Researcher: The target is the N-terminal domain of a PadR transcription regulator from Bacilli. Its site spans helices, strands and nearby loops.

Target: MTGKIDSQLLKGVLTGCILQLLTQEELYGYTLSERLADNGFSEISNGTIYPLLLSMEKKGWITGQMRESESGPKRKYYSVTPDGQAELLHFKNQWQLLKQNVNQVMRGAEDE

Starting binder, 80 residues: GEEESIAEIIAILKQMIKEMDAEEKAAFLEELDRLAEEVEGDEELSELLEGVIFYLEIVIDKNKDFDEEEFEEMFRHILQ

Computed backbone of the complex, before any changes:
Amino acid sequence: MTGKIDSQLLKGVLTGCILQLLTQEELYGYTLSERLADNGFSEISNGTIYPLLLSMEKKGWITGQMRESESGPKRKYYSVTPDGQAELLHFKNQWQLLKQNVNQVMRGAEDE
Amino acid sequence: GEEESIAEIIAILKQMIKEMDAEEKAAFLEELDRLAEEVEGDEELSELLEGVIFYLEIVIDKNKDFDEEEFEEMFRHILQ
């Protein structure tokens, strides 16, 4: 079974996670997938990741550039734009609020 | 219409890639890079080719088998 988390729920948080990862280094499809897996997202299908990257690129949050590897074919490397940096900051603020609110509801139900 | 034509291209590519071994996938990826330069003026076809390139890059680098369902999910917005 692929994915433990509903892709609709994942898509809401993956954008911020991808932006954060791309702030740290430029990545292409394979290396981005590996970096997500290092953070526990190993079960995310390309059917979820690729449409998200395409959407983020169309929104101007990331940009892709074809680069030749030393001995292999070109790869499309992604990097974060200034608009993407602004969106990442916005996401971090929203995530903190959402996380706090959800945790409060979940804790209250369990305590009572 | 034009959406049907793109959908037919996706179906053809799916069938072709499904039958390719690892060396064939790598050679096809190189051909797709060249084709993408030729169709730069066609936005829909360019997006299709970029998606196929994205998928093949990952499949080749991870040494994975072709996953038909995953491939279709990548292009669901076109296939509707």

Modeller: Every structure and binding outcome here is predicted, and none is measured. The binder meets the site mainly through helices 3 and 4.

Researcher: Binder D61, in helix 3, hydrogen-bonds to target Y28, rests on Y30 and salt-bridges R75. Does D to E at position 61 tighten binding?

Modeller: Yes, in the prediction, so this variant becomes the incumbent. The longer acid keeps target Y30 and R75 but loses the Y28 bond; the contacts don't explain the gain.

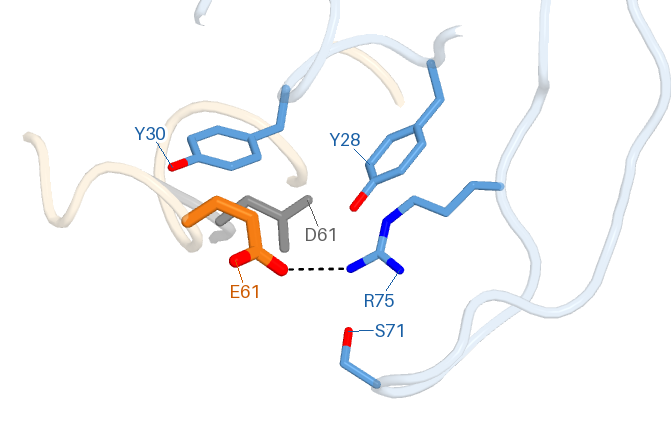
D to E at position 61 near target Y28, Y30 and R75, with old side chain gray, new orange and target residues blue. Here and below, any dashes link polar atoms that lie close in one sampled model; some don't hold up in repeat predictions, and the text doesn't count them.

Researcher: Y55, in helix 3, lies against target N46. Does Y to K at position 55 improve the fit?

Modeller: No, predicted binding worsens sharply, with no reliable placement. A flexible, charged chain probably cannot replace the ring's broad surface.

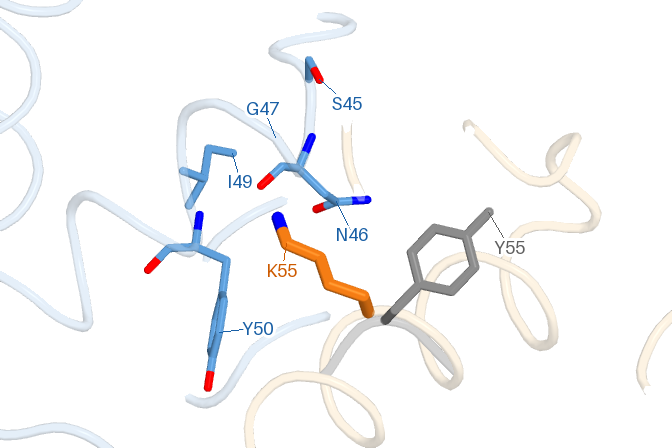
Y to K at position 55, overlaid on the earlier pose, near target N46 and Y50.

Researcher: Neighbouring F54 nestles against target G29, Y50 and L53. Does F to L at position 54 strengthen or weaken the complex?

Modeller: It greatly weakens the modelled complex, leaving the pose uncertain. Leucine is hydrophobic but perhaps too small to fill that space.

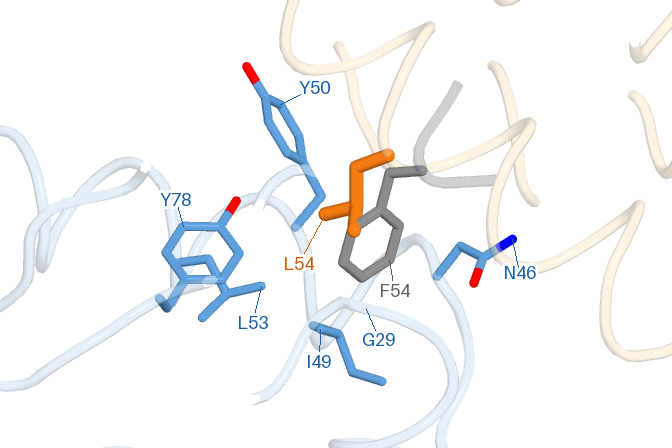
F to L at position 54, beside target G29, Y50 and L53.

Researcher: Binder E57 and E61 salt-bridge target R75, E61 touches Y30, and H77 touches target L54. Do E to Y at position 57, E to L at position 61 and H to Y at position 77 give a firmer hold?

Modeller: No, a far looser one is predicted. Y57 touches target Y28 and hydrogen-bonds to R75, while L61 and Y77 keep their packing. The lost salt bridges may matter, but no change is isolated.

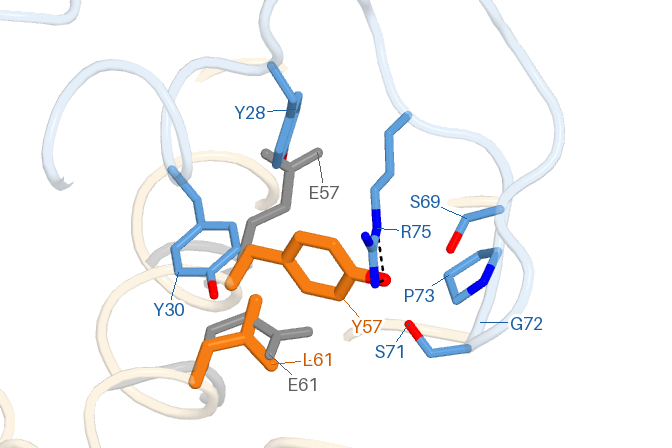
E to Y at position 57 and E to L at position 61, near target Y28, Y30 and R75.

Researcher: E57 pairs with target R75, I58 touches target G29, and E70 hydrogen-bonds to target N46. Do E to F at position 57, I to W at position 58 and E to S at position 70 tighten binding?

Modeller: No, the model has it looser. F57 lies along target P73 to R75, W58 spreads from G29 to I49, and S70 still bonds to N46. The added packing may not repay the lost salt bridge.

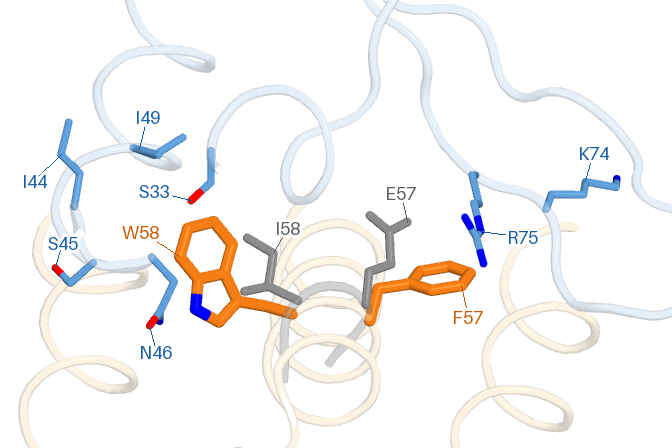
I to W at position 58 and E to F at position 57, near target S33, N46 and R75.

Researcher: Does I to V at position 58 alone improve the fit against target G29?

Modeller: No, computed binding worsens. V58 touches target G29 and N46, but binder H77 leaves target L54. The smaller side chain may subtly shift the seating.

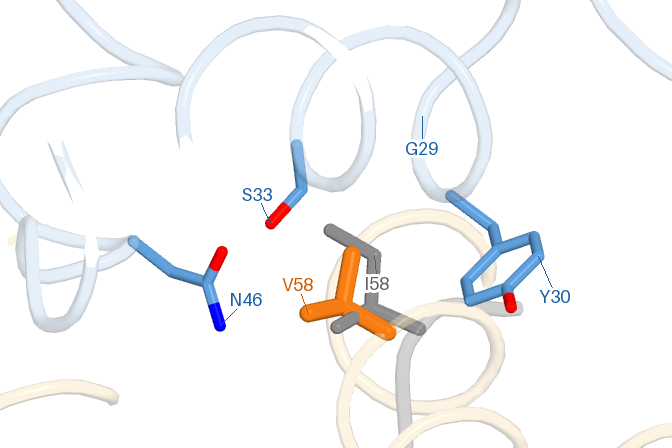
I to V at position 58, beside target G29 and N46.

Researcher: E73, in helix 4, rests on target G47. Does G in place of E at position 73 strengthen or weaken the complex?

Modeller: It is predicted to strengthen it, and carries forward. G73 only grazes target G47 and P51, while binder E57 gains target Y28. Removing the side chain may relieve crowding.

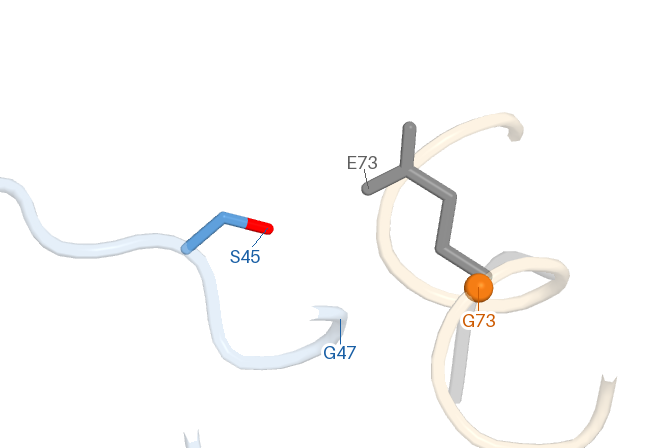
E to G at position 73, near target S45 and G47.

Researcher: D33, in helix 2, salt-bridges target R75. Does D to Q at position 33 hold the target more firmly?

Modeller: No, less firmly, as modelled. Q33 hydrogen-bonds to the backbone of target K74, probably a poor trade for the charge pair.

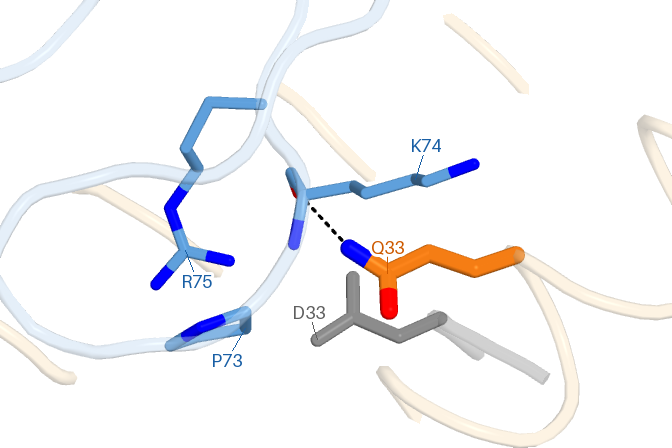
D to Q at position 33, near target K74 and R75.

Researcher: E47, in helix 3, skims target Y50 and L54. Does E to D at position 47 tighten binding?

Modeller: No, it is predicted to be about as tight, so the incumbent stays. D47 still brushes target Y50; such marginal contact seems to tolerate either acid.

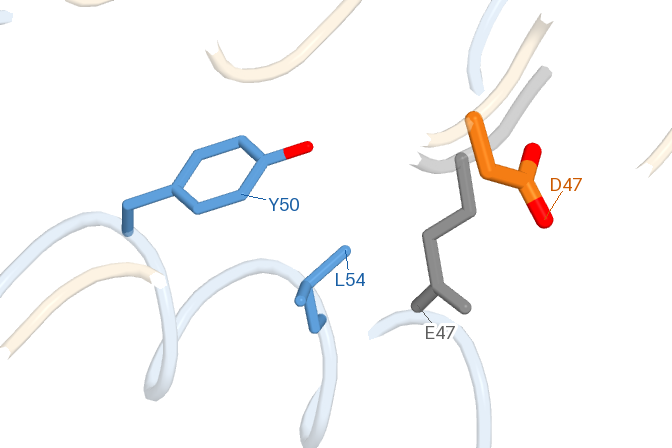
E to D at position 47, near target Y50 and L54.

Researcher: D33 pairs with target R75, E70 bonds to target N46, and G73 grazes target G47. Do D to Q at position 33, E to D at position 70 and G to S at position 73 improve the fit?

Modeller: No, predicted binding worsens. D70 keeps target N46 and S73 bonds to the G47 backbone, but Q33 and E57 form no salt bridge to R75. Q33, unfavorable alone, may be enough to explain it.

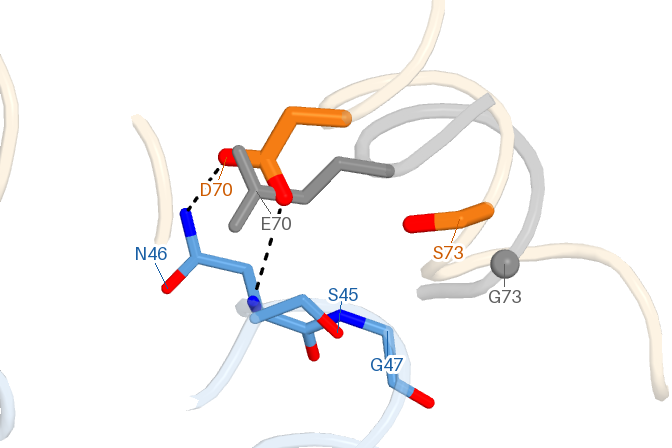
E to D at position 70 and G to S at position 73, near target N46 and G47.

Researcher: A26, in helix 2, has no lasting target contact. Does A to K at position 26 strengthen or weaken the complex?

Modeller: Neither appreciably, in the model, and it isn't kept. The lysine stays clear of the target too, which likely explains that.

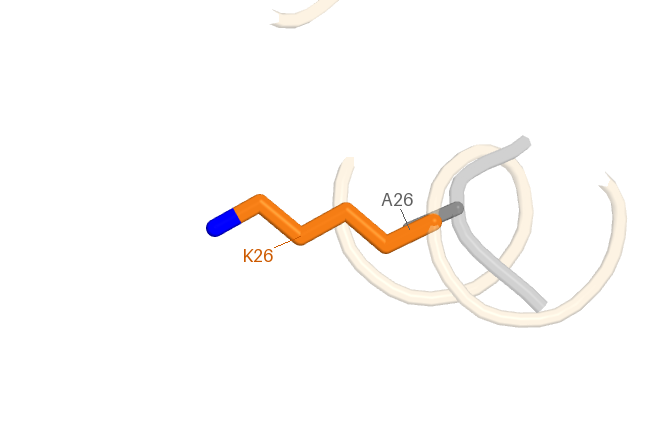
A to K at position 26, with no target residue close enough to draw.

Researcher: E57 contacts target Y28 and R75, I58 target G29 and Y30, and E70 target N46. Do E to F at position 57, I to V at position 58 and E to F at position 70 give a firmer hold?

Modeller: No, a much weaker one is expected, and no trustworthy pose emerges. Phenylalanine can reproduce neither acid's polar bonds, and V58 was already unfavorable, so all may contribute.

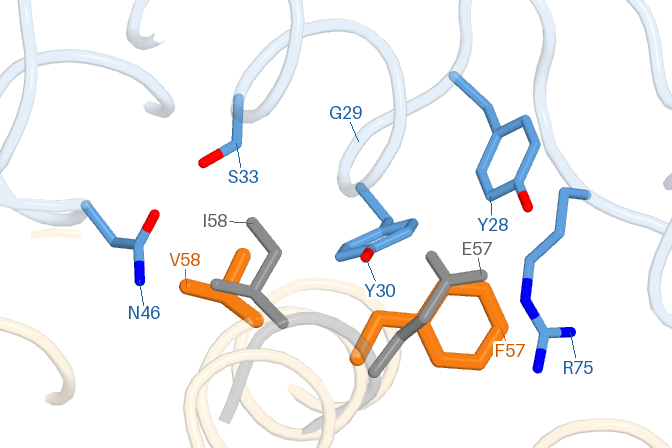
E to F at position 57 and I to V at position 58, overlaid on the earlier pose, near target G29, Y30 and R75.

Researcher: L29 brushes target R75, E57 salt-bridges it, and K62 touches target Y30 and hydrogen-bonds to S33. Do L to I at position 29, E to M at position 57 and K to G at position 62 tighten binding?

Modeller: No, predicted binding loosens. I29 and M57 reach target P73, but G62 loses the S33 bond, and R75 loses its bridges to binder positions 33 and 57. Those polar losses plausibly outweigh the packing.

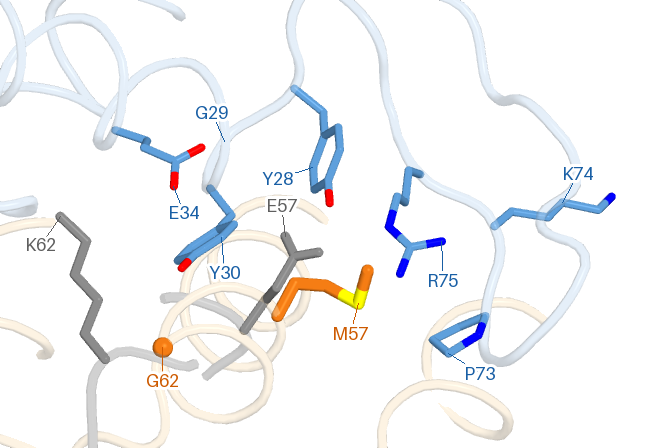
E to M at position 57 and K to G at position 62, near target Y30, P73 and R75.

Researcher: I53, in helix 3, leans on target R75. Does I to D at position 53 improve the fit?

Modeller: No, computed binding is far worse. D53 makes no steady contact, and binder D33 loses target R75. Nonpolar support for the arginine seems more useful here than another acid.

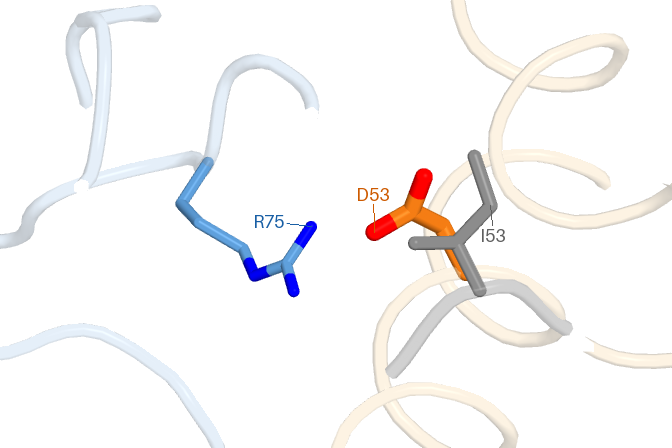
I to D at position 53, beside target R75.

Researcher: K62 contacts target Y30 and S33. Does K to D at position 62 strengthen or weaken the complex?

Modeller: It weakens the predicted complex greatly. D62 keeps target Y30 but loses the S33 bond, and nearby target E34 may repel it.

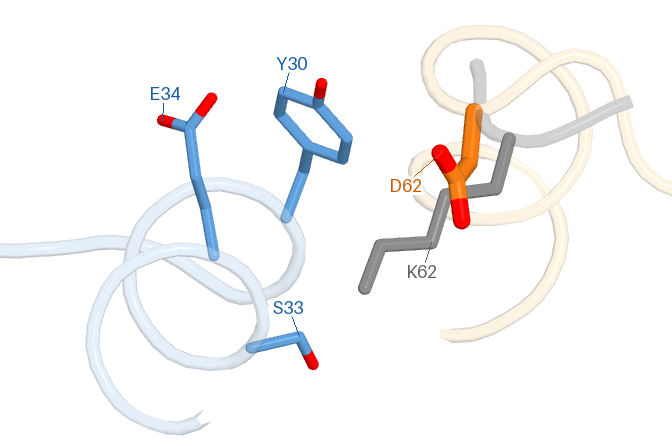
K to D at position 62, near target Y30, S33 and E34.

Researcher: With F54 against target G29, Y50 and L53, does F to Q at position 54 give a firmer hold?

Modeller: No, a far weaker one is predicted, without a dependable pose. Together with the leucine result, this suggests the spot needs a large, flat, nonpolar ring.

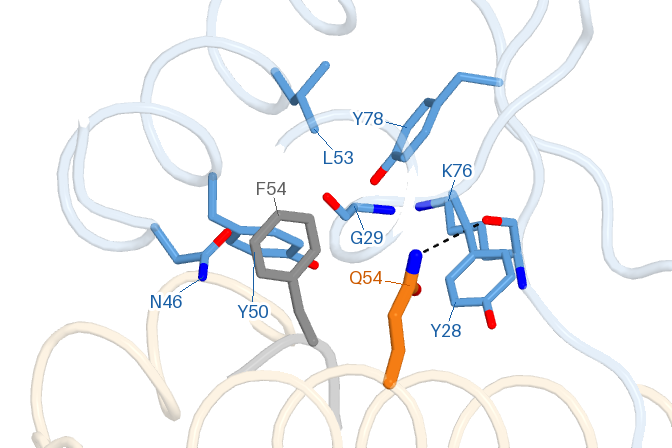
F to Q at position 54, beside target G29, Y50 and L53.

Researcher: E47 skims target Y50 and L54, E61 touches target Y30, and E70 bonds to target N46. Do E to D at position 47, E to R at position 61 and E to D at position 70 tighten binding?

Modeller: Yes, predicted binding tightens, making this the incumbent. D47 stays marginal, R61 adds a hydrogen bond to target Y28, and D70 adds one to the G47 backbone. Those bonds may help, though neither can be credited alone.

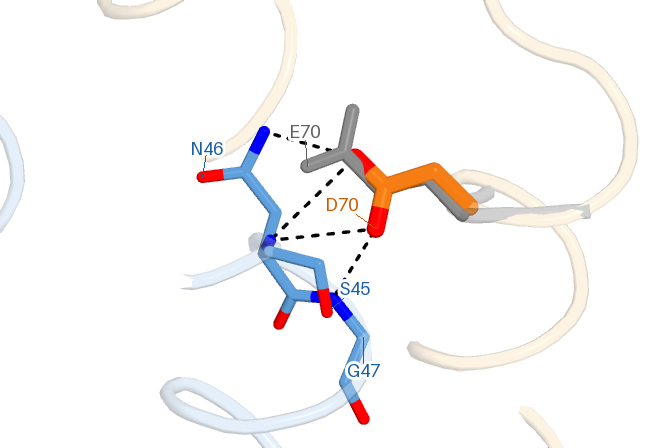
E to D at position 70, near target S45, N46 and G47.

Researcher: Which design is best overall?

Modeller: That variant, carrying D47, R61, D70 and G73. It is predicted to bind far better than the start, with a confidently modelled interface.

Final binder: GEEESIAEIIAILKQMIKEMDAEEKAAFLEELDRLAEEVEGDEELSDLLEGVIFYLEIVIRKNKDFDEEDFEGMFRHILQ

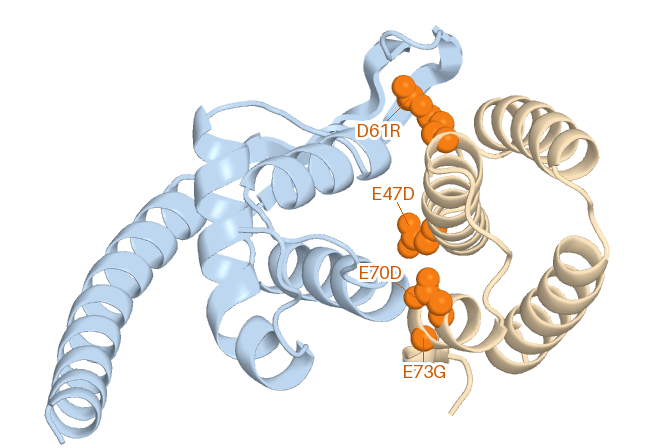
The final complex, target pale blue and binder pale orange, with side chains that differ from the start as orange spheres.

Researcher: What does this target want from a binder?

Modeller: The predictions favor aromatic F54 against target G29, Y50 and L53, aromatic Y55 against N46, and isoleucine at binder position 58. Target R75 appears to want acids at binder positions 33 and 57, with nonpolar I53 alongside. Binder K62 suits target S33 and E34, while position 61 accepts a long side chain of either charge over target Y30. In helix 4, they favor an acid at position 70 bonding to target N46, and glycine at 73.

They argue against replacing either aromatic ring with the side chains tried, putting acids at binder positions 53 or 62, or trading the R75 salt bridges for extra packing.